# Mutations in a minibinder directed at a bacterial Rrf2 family transcriptional regulator

Target sequence: MQITREGDYGIRSVLYLARQPFKKISFVNEISEEYKIPRSFLAKILQKLVKAKLIRSYRGVKGGFSLAKQAREISMLDVIEAIEGKMCLNICLVDKKKCSFSKHCPVSPVWAAVQVKFTDMLKKMNFEDLARQK

Starting binder sequence: SGRIIEQIKDILETRKEIKKLIKKIKNAIKKKSNKKTLKSLIQQLKFLIMILKFEIFMLKILIKNKKKA

The predicted pose of the binder on its target:
């Protein structure tokens, strides 16, 4: 499994905002330039993050954004799911009808366990801890 | 701290799951299980190893952040 380019840019956007003073309004060009996120992707990514209530947009200041909650309350899982949707490692976990082996598949329970461990790991990774890193 | 201890417990649990999966793969090879089953088990092992690496990375972050405090 691989995080998409859009997911990577979403992570960078939240990391940039987490490194700013809390509630500091950051503009799109700052985020784009500082963390090398193409402007063509950034507007859509920021909209998804606003919809998920991870960041806040501000009226009257063109392209202004800040975190909607404390960085310690925002997990890696929150950001990935806001951009890419629900995490799924195998089609059998999403729709058992599309997997012909779902009733008799010897590996499906193992995939479920791996997915839980992966999502639990991502829940424990918060942006306060990550922002303290270089 | 409690977060460091919990992170160590998670690493140990992931190591145990990797050991279980390695045994499963060895048995699948002995039984000459079909190619799809073996490939899926190996892919799951790759994901668990990746998870272990991230858990260790997170432990290093927690230790480093505690030393800064």
């Amino acid at each position: 499994m691989q995080i998409t380019r859009e997911g990577d840019y979403g992570i960078r956007s939240v990391l940039y905002l987490a490194r700013q003073p809390f509630k500091k309004i950051s503009f799109v060009n700052e985020i784009s330039e500082e963390y090398k996120i193409p402007r063509s992707f950034l507007a859509k990514i920021l909209q998804k993050l606003v919809k998920a209530k991870l960041i806040r947009s501000y009226r009257g200041v063109k392209g202004g954004f800040s975190l909607a909650k404390q960085a310690r309350e925002i997990s890696m899982l929150d950001v990935i799911e806001a951009i890419e949707g629900k995490m799924c490692l195998n089609i059998c976990l999403v729709d058992k009808k599309k997997c012909s082996f779902s009733k008799h598949c010897p590996v499906s329970p193992v995939w479920a366990a791996v997915q839980v461990k992966f999502t639990d790991m991502l829940k424990k990774m918060n942006f306060e801890d990550l922002a303290r890193q270089k | 701290s409690g977060r460091i201890i919990e992170q160590i417990k998670d690493i140990l649990e992931t190591r145990k799951e990797i050991k279980k999966l390695i045994k499963k793969i060895k048995n699948a090879i002995k039984k000459k299980s079909n190619k799809k089953t073996l490939k899926s088990l190996i892919q799951q092992l790759k994901f668990l190893i990746m998870i272990l690496k991230f858990e260790i990375f997170m432990l290093k972050i927690l230790i480093k952040n505690k030393k800064k405090a």

All structures and effects on binding described here are computed predictions, and none has been measured.

## Glutamate 17 to aspartate, lysine 24 to arginine and phenylalanine 54 to methionine

The predicted consequence of these binder mutations is a gain in complex formation over the starting design. In the first helix, Asp17 forms a salt bridge with target Lys117, against which glutamate only packed, while Arg24, like the lysine, merely grazes target Val110. In the second helix, Met54 takes over phenylalanine's contact with target Met121. The salt bridge is a plausible cause, although the trial cannot separate the mutations. This variant becomes the parent, the design on which further mutations are made.

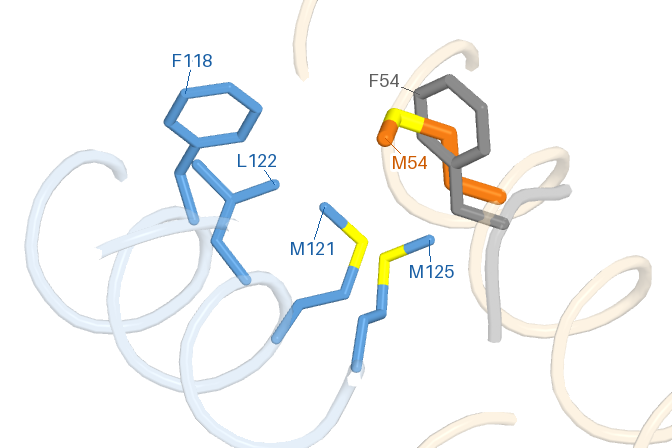
Phenylalanine 54 to methionine, with the old side chain gray, the new one orange, and target Phe118, Met121, Leu122 and Met125 blue. Each close-up shows one of several predicted models, with close polar atoms joined by dashes; the description keeps to bonds found in a majority of the models.

## Asparagine 34 to histidine, isoleucine 61 to phenylalanine and lysine 68 to glutamate

Relative to the parent, this combination is likely to be highly detrimental to binding, and it yields no reliable model of the complex. In the parent, loop residue Asn34 makes no lasting contact, Ile61 rests against target Asp129 and Gln133, and Lys68 hydrogen-bonds to the backbone of target Arg132. Added bulk at 61 or reversed charge at 68 could be responsible.

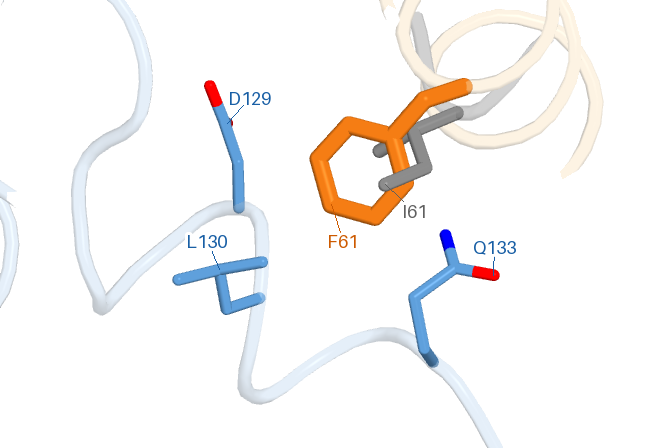
Isoleucine 61 to phenylalanine, beside target Asp129, Leu130 and Gln133.

## Asparagine 65 to histidine

In this model, histidine at 65 appears to leave the binder worse at binding. Asn65, late in the second helix, hydrogen-bonds to target Gln133 and the backbone of Asp129 while lying against Arg132. Histidine retains only the packing, and binder Lys68 loses its hydrogen bond too. New contacts from binder Met54 to target Met125 and from binder Phe57 to target Gln133 apparently do not compensate.

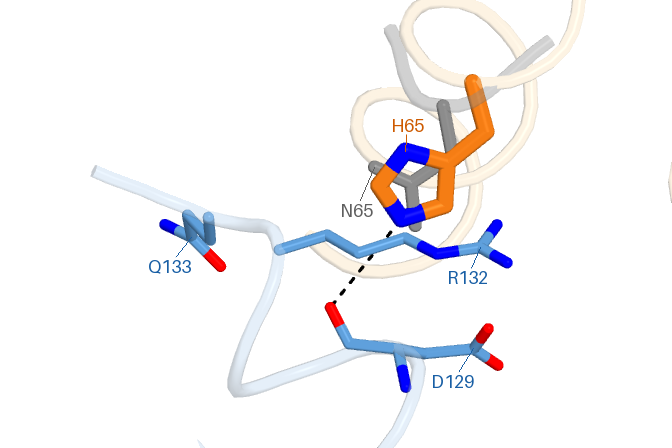
Asparagine 65 to histidine, beside target Asp129, Arg132 and Gln133.

## Glutamine 44 to glutamate and isoleucine 51 to glutamate

The two glutamates bring a large predicted loss in complex formation, with no dependable placement of the binder. In the parent's second helix, Gln44 lies against target Val110 and Trp111, and Ile51 against target Lys117 and Phe118. Burying carboxylates on this largely nonpolar surface is probably costly, though their separate shares are unknown.

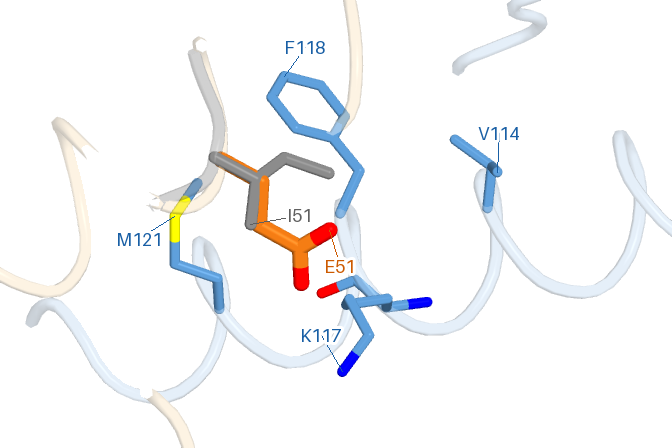
Isoleucine 51 to glutamate, overlaid on the parent's pose near target Val114, Lys117, Phe118 and Met121.

## Lysine 68 to serine

Serine at 68 is likely to be neutral for binding, and the parent is retained. The hydrogen bond from lysine to the backbone of target Arg132 gives way to a marginal contact, suggesting that this bond near the binder's C-terminus contributes little.

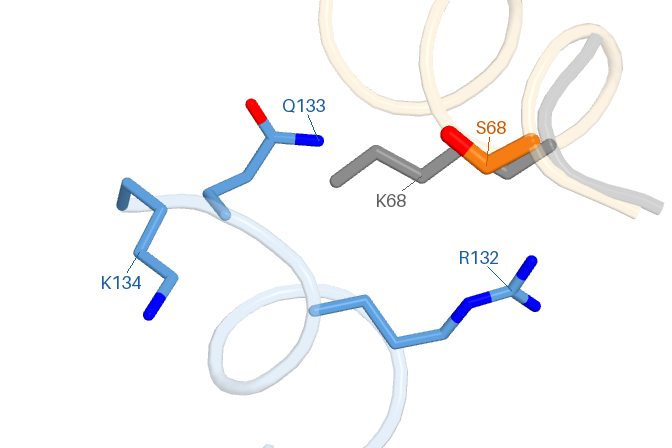
Lysine 68 to serine, beside target Arg132, Gln133 and Lys134.

## Phenylalanine 47 to tyrosine and asparagine 65 to glutamate

In this model, the pair appears to leave the binder much worse at binding, and its position on the target becomes uncertain. Phe47 sits against target Leu89 and Val114, a greasy setting that may not suit a hydroxyl. Glutamate replaces the hydrogen-bonding amide of Asn65 with a negative charge near target Asp129. Either could account for the result.

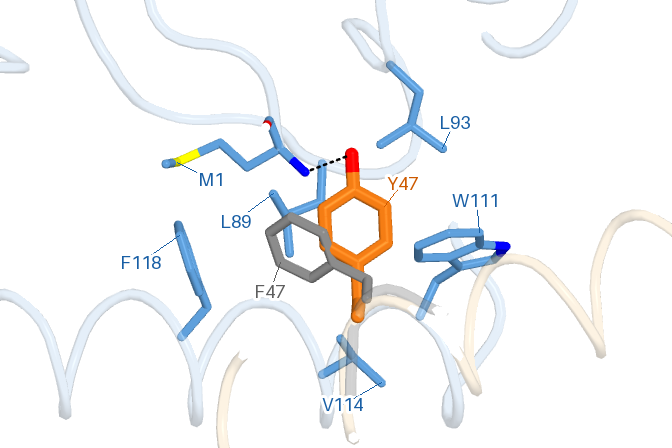
Phenylalanine 47 to tyrosine, among target Met1, Leu89, Leu93, Trp111, Val114 and Phe118.

## Asparagine 65 to aspartate

Aspartate at 65 produces a large predicted loss in complex formation. It gains a salt bridge with target Arg132 but sits close to the like-charged Asp129, and the hydrogen bonds of both Asn65 and binder Lys68 disappear. Because the shape hardly changes, the likely causes are repulsion and the loss of the amide as a donor.

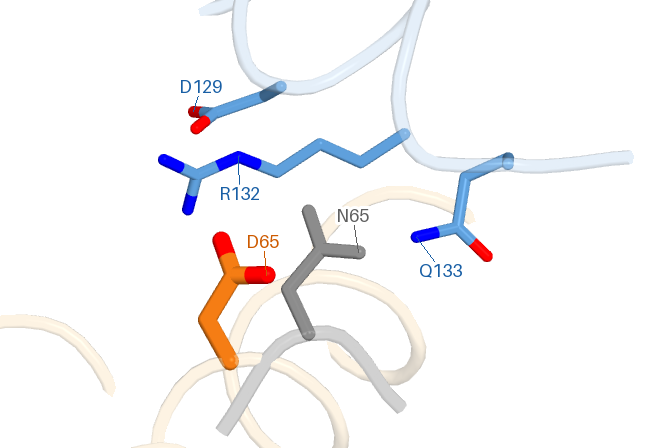
Asparagine 65 to aspartate, beside target Asp129, Arg132 and Gln133.

## Arginine 3 to lysine and glutamate 13 to valine

These first-helix mutations are likely to be strongly detrimental to binding. Arg3 forms a salt bridge with target Asp129, which lysine scarcely reaches, and binder Asn65 loses its hydrogen bond to target Gln133. Position 13 only brushes target Lys117 before and after. The longer reach of arginine may matter, but valine's part cannot be excluded.

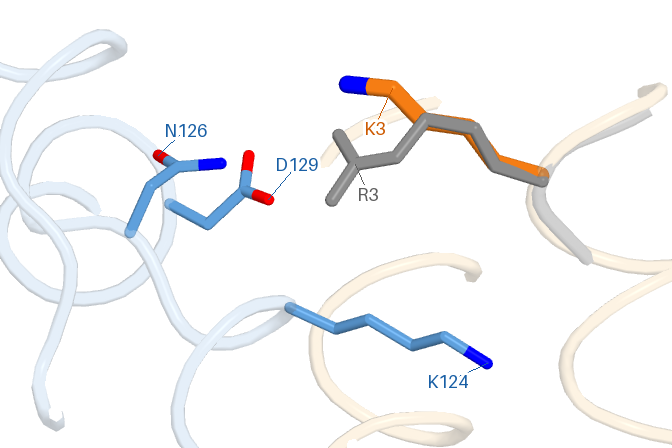
Arginine 3 to lysine, near target Lys124, Asn126 and Asp129.

## Threonine 37 to isoleucine and glutamate 55 to glutamine

In this model, the pair appears to leave the binder better at binding, and the variant becomes the parent. Early in the second helix, Ile37 settles against target Pro106, where threonine had no persistent contact. Gln55 keeps glutamate's contact with target Met121, which binder Ile51 now also reaches. Added nonpolar surface and the removal of a charge beside methionine may both help.

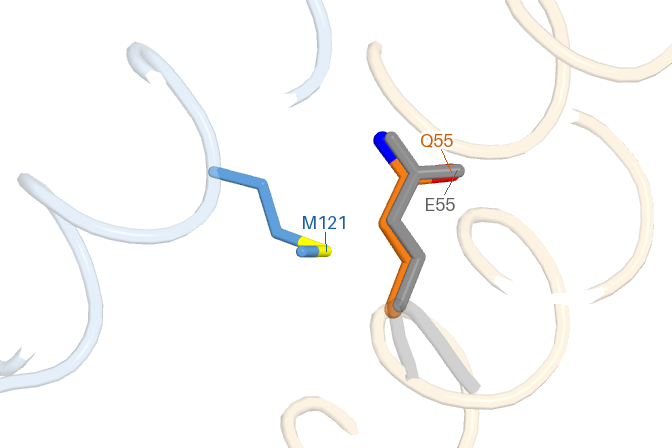
Glutamate 55 to glutamine, beside target Met121.

## Asparagine 34 to serine, lysine 36 to alanine and lysine 68 to asparagine

Together these mutations make no appreciable difference to predicted complex formation, so the parent stands. Position 34 stays clear of the target, Ala36 gives up a glancing contact with target Phe101, and Asn68 gives up the hydrogen bond to target Arg132. These positions seem peripheral.

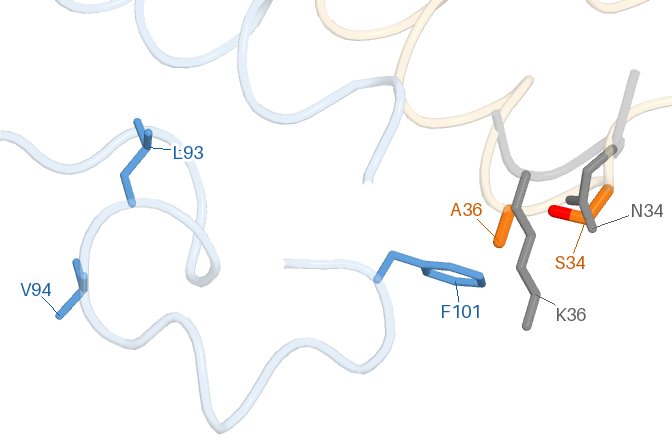
Lysine 36 to alanine and asparagine 34 to serine, with target Leu93, Val94 and Phe101.

## Isoleucine 51 to phenylalanine

Relative to the parent, phenylalanine at 51 is likely to be very detrimental to binding. It touches target Lys117, Phe118 and Met121 just as isoleucine does, and binder Met54 gains contact with Phe118. However, binder Thr14 loses its hydrogen bond and packing with Lys117, and binder Gln43 leaves target Trp111. The larger ring probably disturbs the seating of both helices.

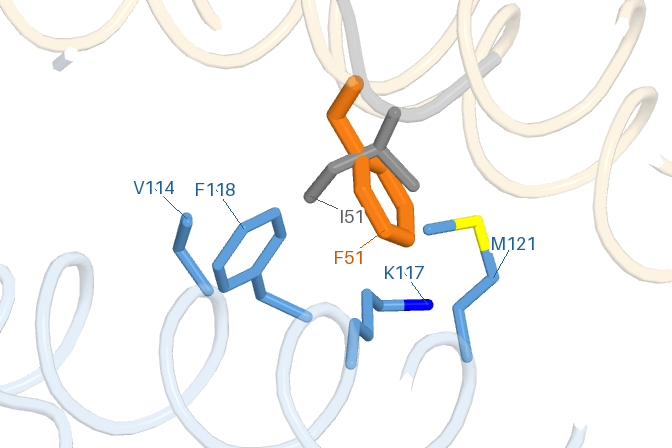
Isoleucine 51 to phenylalanine, among target Val114, Lys117, Phe118 and Met121.

## Asparagine 65 to glycine and lysine 68 to leucine

In this model, these mutations appear to leave the binder far worse at binding. Neither new residue engages the target, so their positions lose the hydrogen bonds to target Asp129, Arg132 and Gln133, and binder Thr14 loses its bond to target Lys117. Since position 68 tolerates other replacements, the likelier cause is glycine, which also tends to destabilize helices.

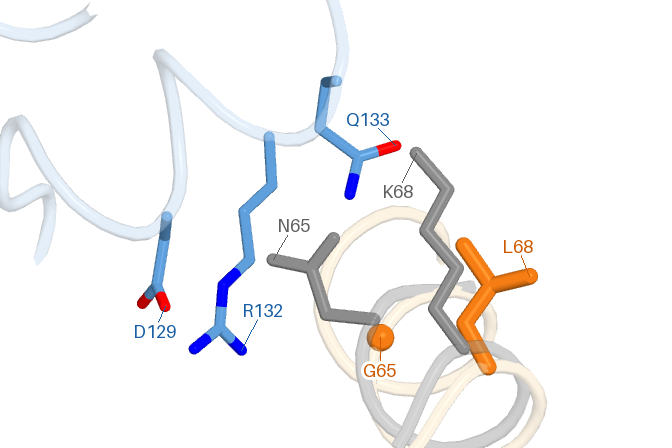
Asparagine 65 to glycine and lysine 68 to leucine, near target Asp129, Arg132 and Gln133.

## Aspartate 10 to glutamate and aspartate 17 to asparagine

The computed consequence of this pair is a large loss in complex formation. Glu10 keeps aspartate's salt bridge with target Lys124 and adds one with Lys117. Neutral Asn17 forfeits its own bridge to Lys117, and binder Thr14 comes away from that lysine. Where the negative charge sits along the first helix therefore seems important, although neither mutation is tested alone.

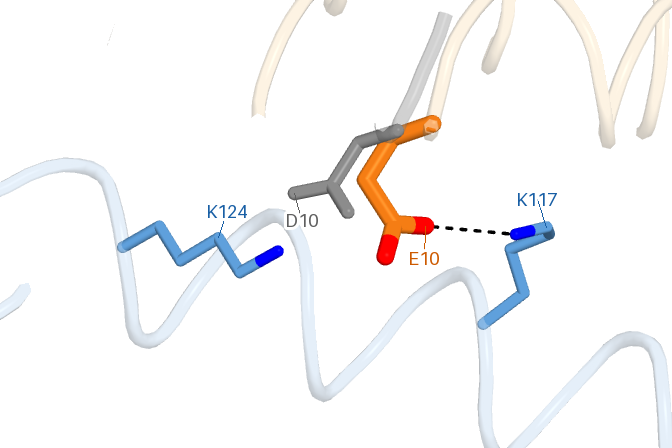
Aspartate 10 to glutamate, with target Lys117 and Lys124.

## Arginine 3 to methionine

Methionine at 3 is likely to be severely detrimental to binding, and no credible binding mode emerges. Although long, it is uncharged and cannot replace the salt bridge to target Asp129. With the earlier lysine variant, this suggests that arginine's guanidinium group anchors this end of the binder.

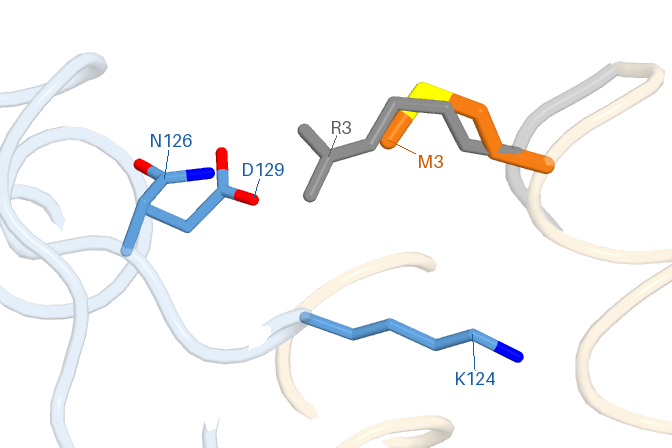
Arginine 3 to methionine, near target Lys124, Asn126 and Asp129.

## Serine 40 to threonine, leucine 41 to lysine and leucine 62 to phenylalanine

In this model, the combination appears to leave the binder worse at binding. Thr40 lacks serine's hydrogen bond to target Trp111, and Lys41 abandons leucine's contact with target Val107. Phe62, like leucine, only skims the target. Binder Met58 shifts from target Asp129 to Met121 and Lys124, while binder Ile51 leaves Met121. The lost contacts at 40 and 41 offer the simplest explanation.

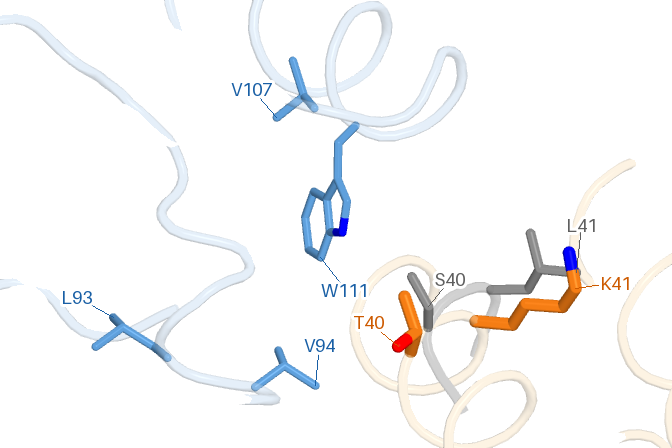
Serine 40 to threonine and leucine 41 to lysine, with target Leu93, Val94, Val107 and Trp111.

## Serine 40 to tryptophan, isoleucine 51 to tryptophan and asparagine 65 to aspartate

These mutations bring a large predicted loss, and the complex can no longer be modelled reliably. Tryptophans replace the small serine bonded to target Trp111 and the isoleucine fitted against target Lys117, Phe118 and Met121, so crowding is plausible. Asp65 is already very unfavorable alone, however, and their own cost remains unknown.

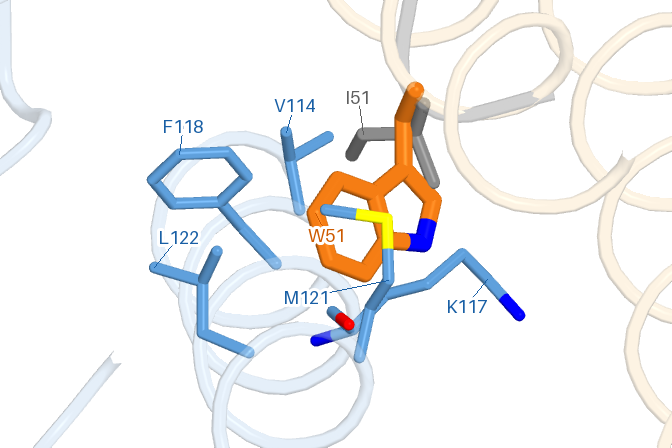
Isoleucine 51 to tryptophan, overlaid on the parent's pose near target Val114, Lys117, Phe118, Met121 and Leu122.

## Isoleucine 37 to tryptophan and isoleucine 51 to phenylalanine

Relative to the parent, the two aromatic residues are likely to be highly detrimental to binding. Trp37 extends the contact with target Pro106 to Phe101 and Val107, though binder Leu41 loses Val107. Phe51 keeps isoleucine's partners, but binder Thr14 again separates from target Lys117. The result resembles that of Phe51 alone, which the broader packing of Trp37 does not rescue.

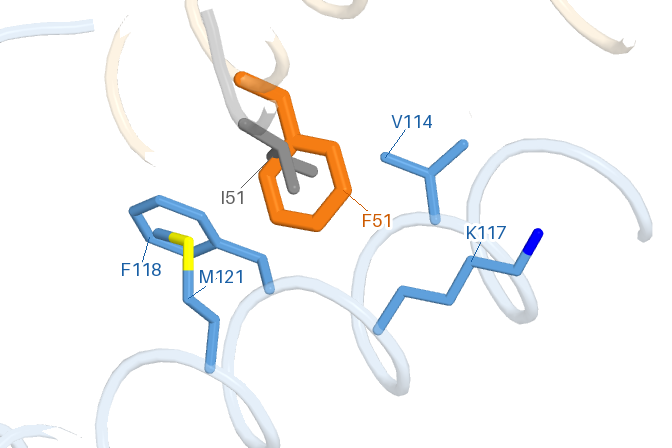
Isoleucine 51 to phenylalanine in the double mutant, among target Val114, Lys117, Phe118 and Met121.

## Lysine 39 to methionine and asparagine 65 to proline

In this model, the pair appears to leave the binder worse at binding. Position 39 is out of contact in either form. Pro65 loses all the contacts of asparagine, and binder Thr14 and Lys68 lose their hydrogen bonds. Proline probably distorts the end of the helix: binder Ile61 now makes a backbone hydrogen bond to target Arg132, binder Lys66 lies against that arginine, and binder Phe57 meets target Gln133. These contacts may soften the loss.

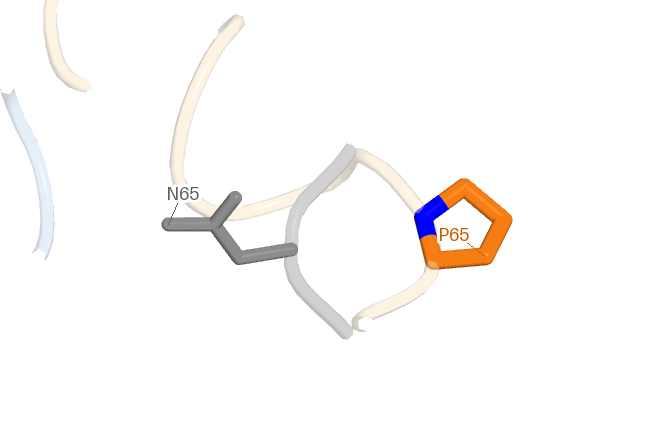
Asparagine 65 to proline, with the parent overlaid on the new pose and no target residue near enough to draw.

## Glutamine 44 to alanine

Alanine at 44 brings a predicted gain in complex formation and is carried forward. It keeps glutamine's contact with target Trp111 and gives up that with Val110. Binder Arg24 now packs against Val110, and binder Ile37 and Ser40 against target Val107, although binder Thr14 loses its hydrogen bond to target Lys117. A small, helix-favoring residue probably lets the binder settle closer to this nonpolar patch.

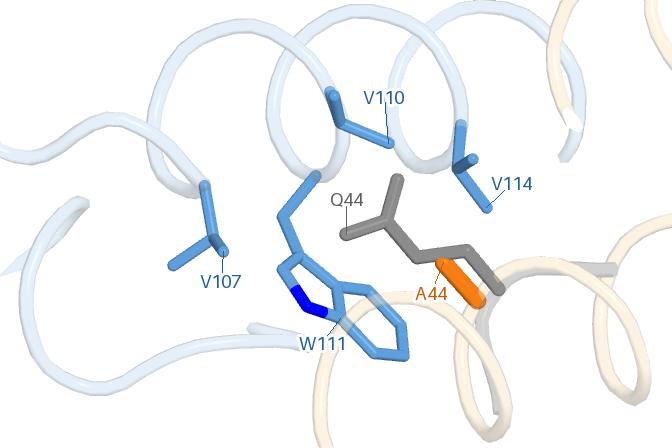
Glutamine 44 to alanine, among target Val107, Val110, Trp111 and Val114.

## The resulting design

The best design carries Asp17, Arg24, Ile37, Ala44, Met54 and Gln55. Its interface is modelled with confidence, and it is predicted to bind far better than the starting design.

Final binder sequence: SGRIIEQIKDILETRKDIKKLIKRIKNAIKKKSNKKILKSLIQALKFLIMILKMQIFMLKILIKNKKKA

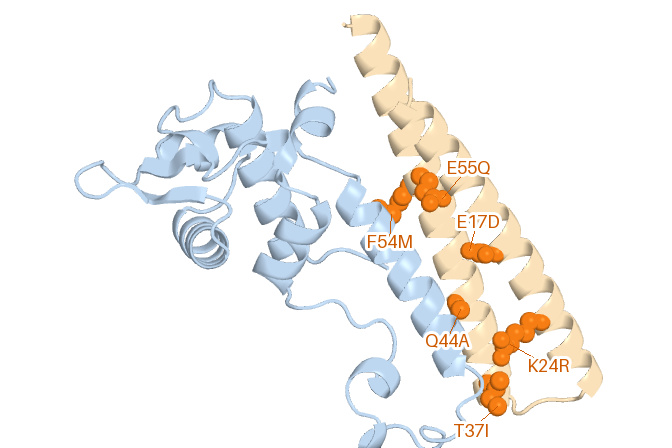
The final complex, with the target pale blue, the binder pale orange and the side chains that differ from the start as orange spheres.

## What the target requires of a binder

The predictions favor a closely fitted, largely nonpolar second helix laid along the target surface from Pro106 to Met125. Binder Ile37 and Leu41 cover the end around target Val107, Ser40 hydrogen-bonds to target Trp111, and position 44 does best as a small alanine. Binder Phe47, Leu48, Met50, Ile51, Met54 and Met58 continue across target Val114, Phe118, Met121 and Met125. Position 51 favors isoleucine over an aromatic ring.

Around this core, the predictions favor precisely placed polar groups: arginine at binder position 3 for target Asp129, aspartates at 10 and 17 for target Lys124 and Lys117, and asparagine at 65 for the backbone of target Asp129. Binder positions 34, 36 and 68 appear tolerant. The changes to avoid are the loss of Arg3 or Asn65, negative charge near target Asp129 and extra bulk at 51, and probably also charged residues at 41, 44 or 51, although these are tested only in combination.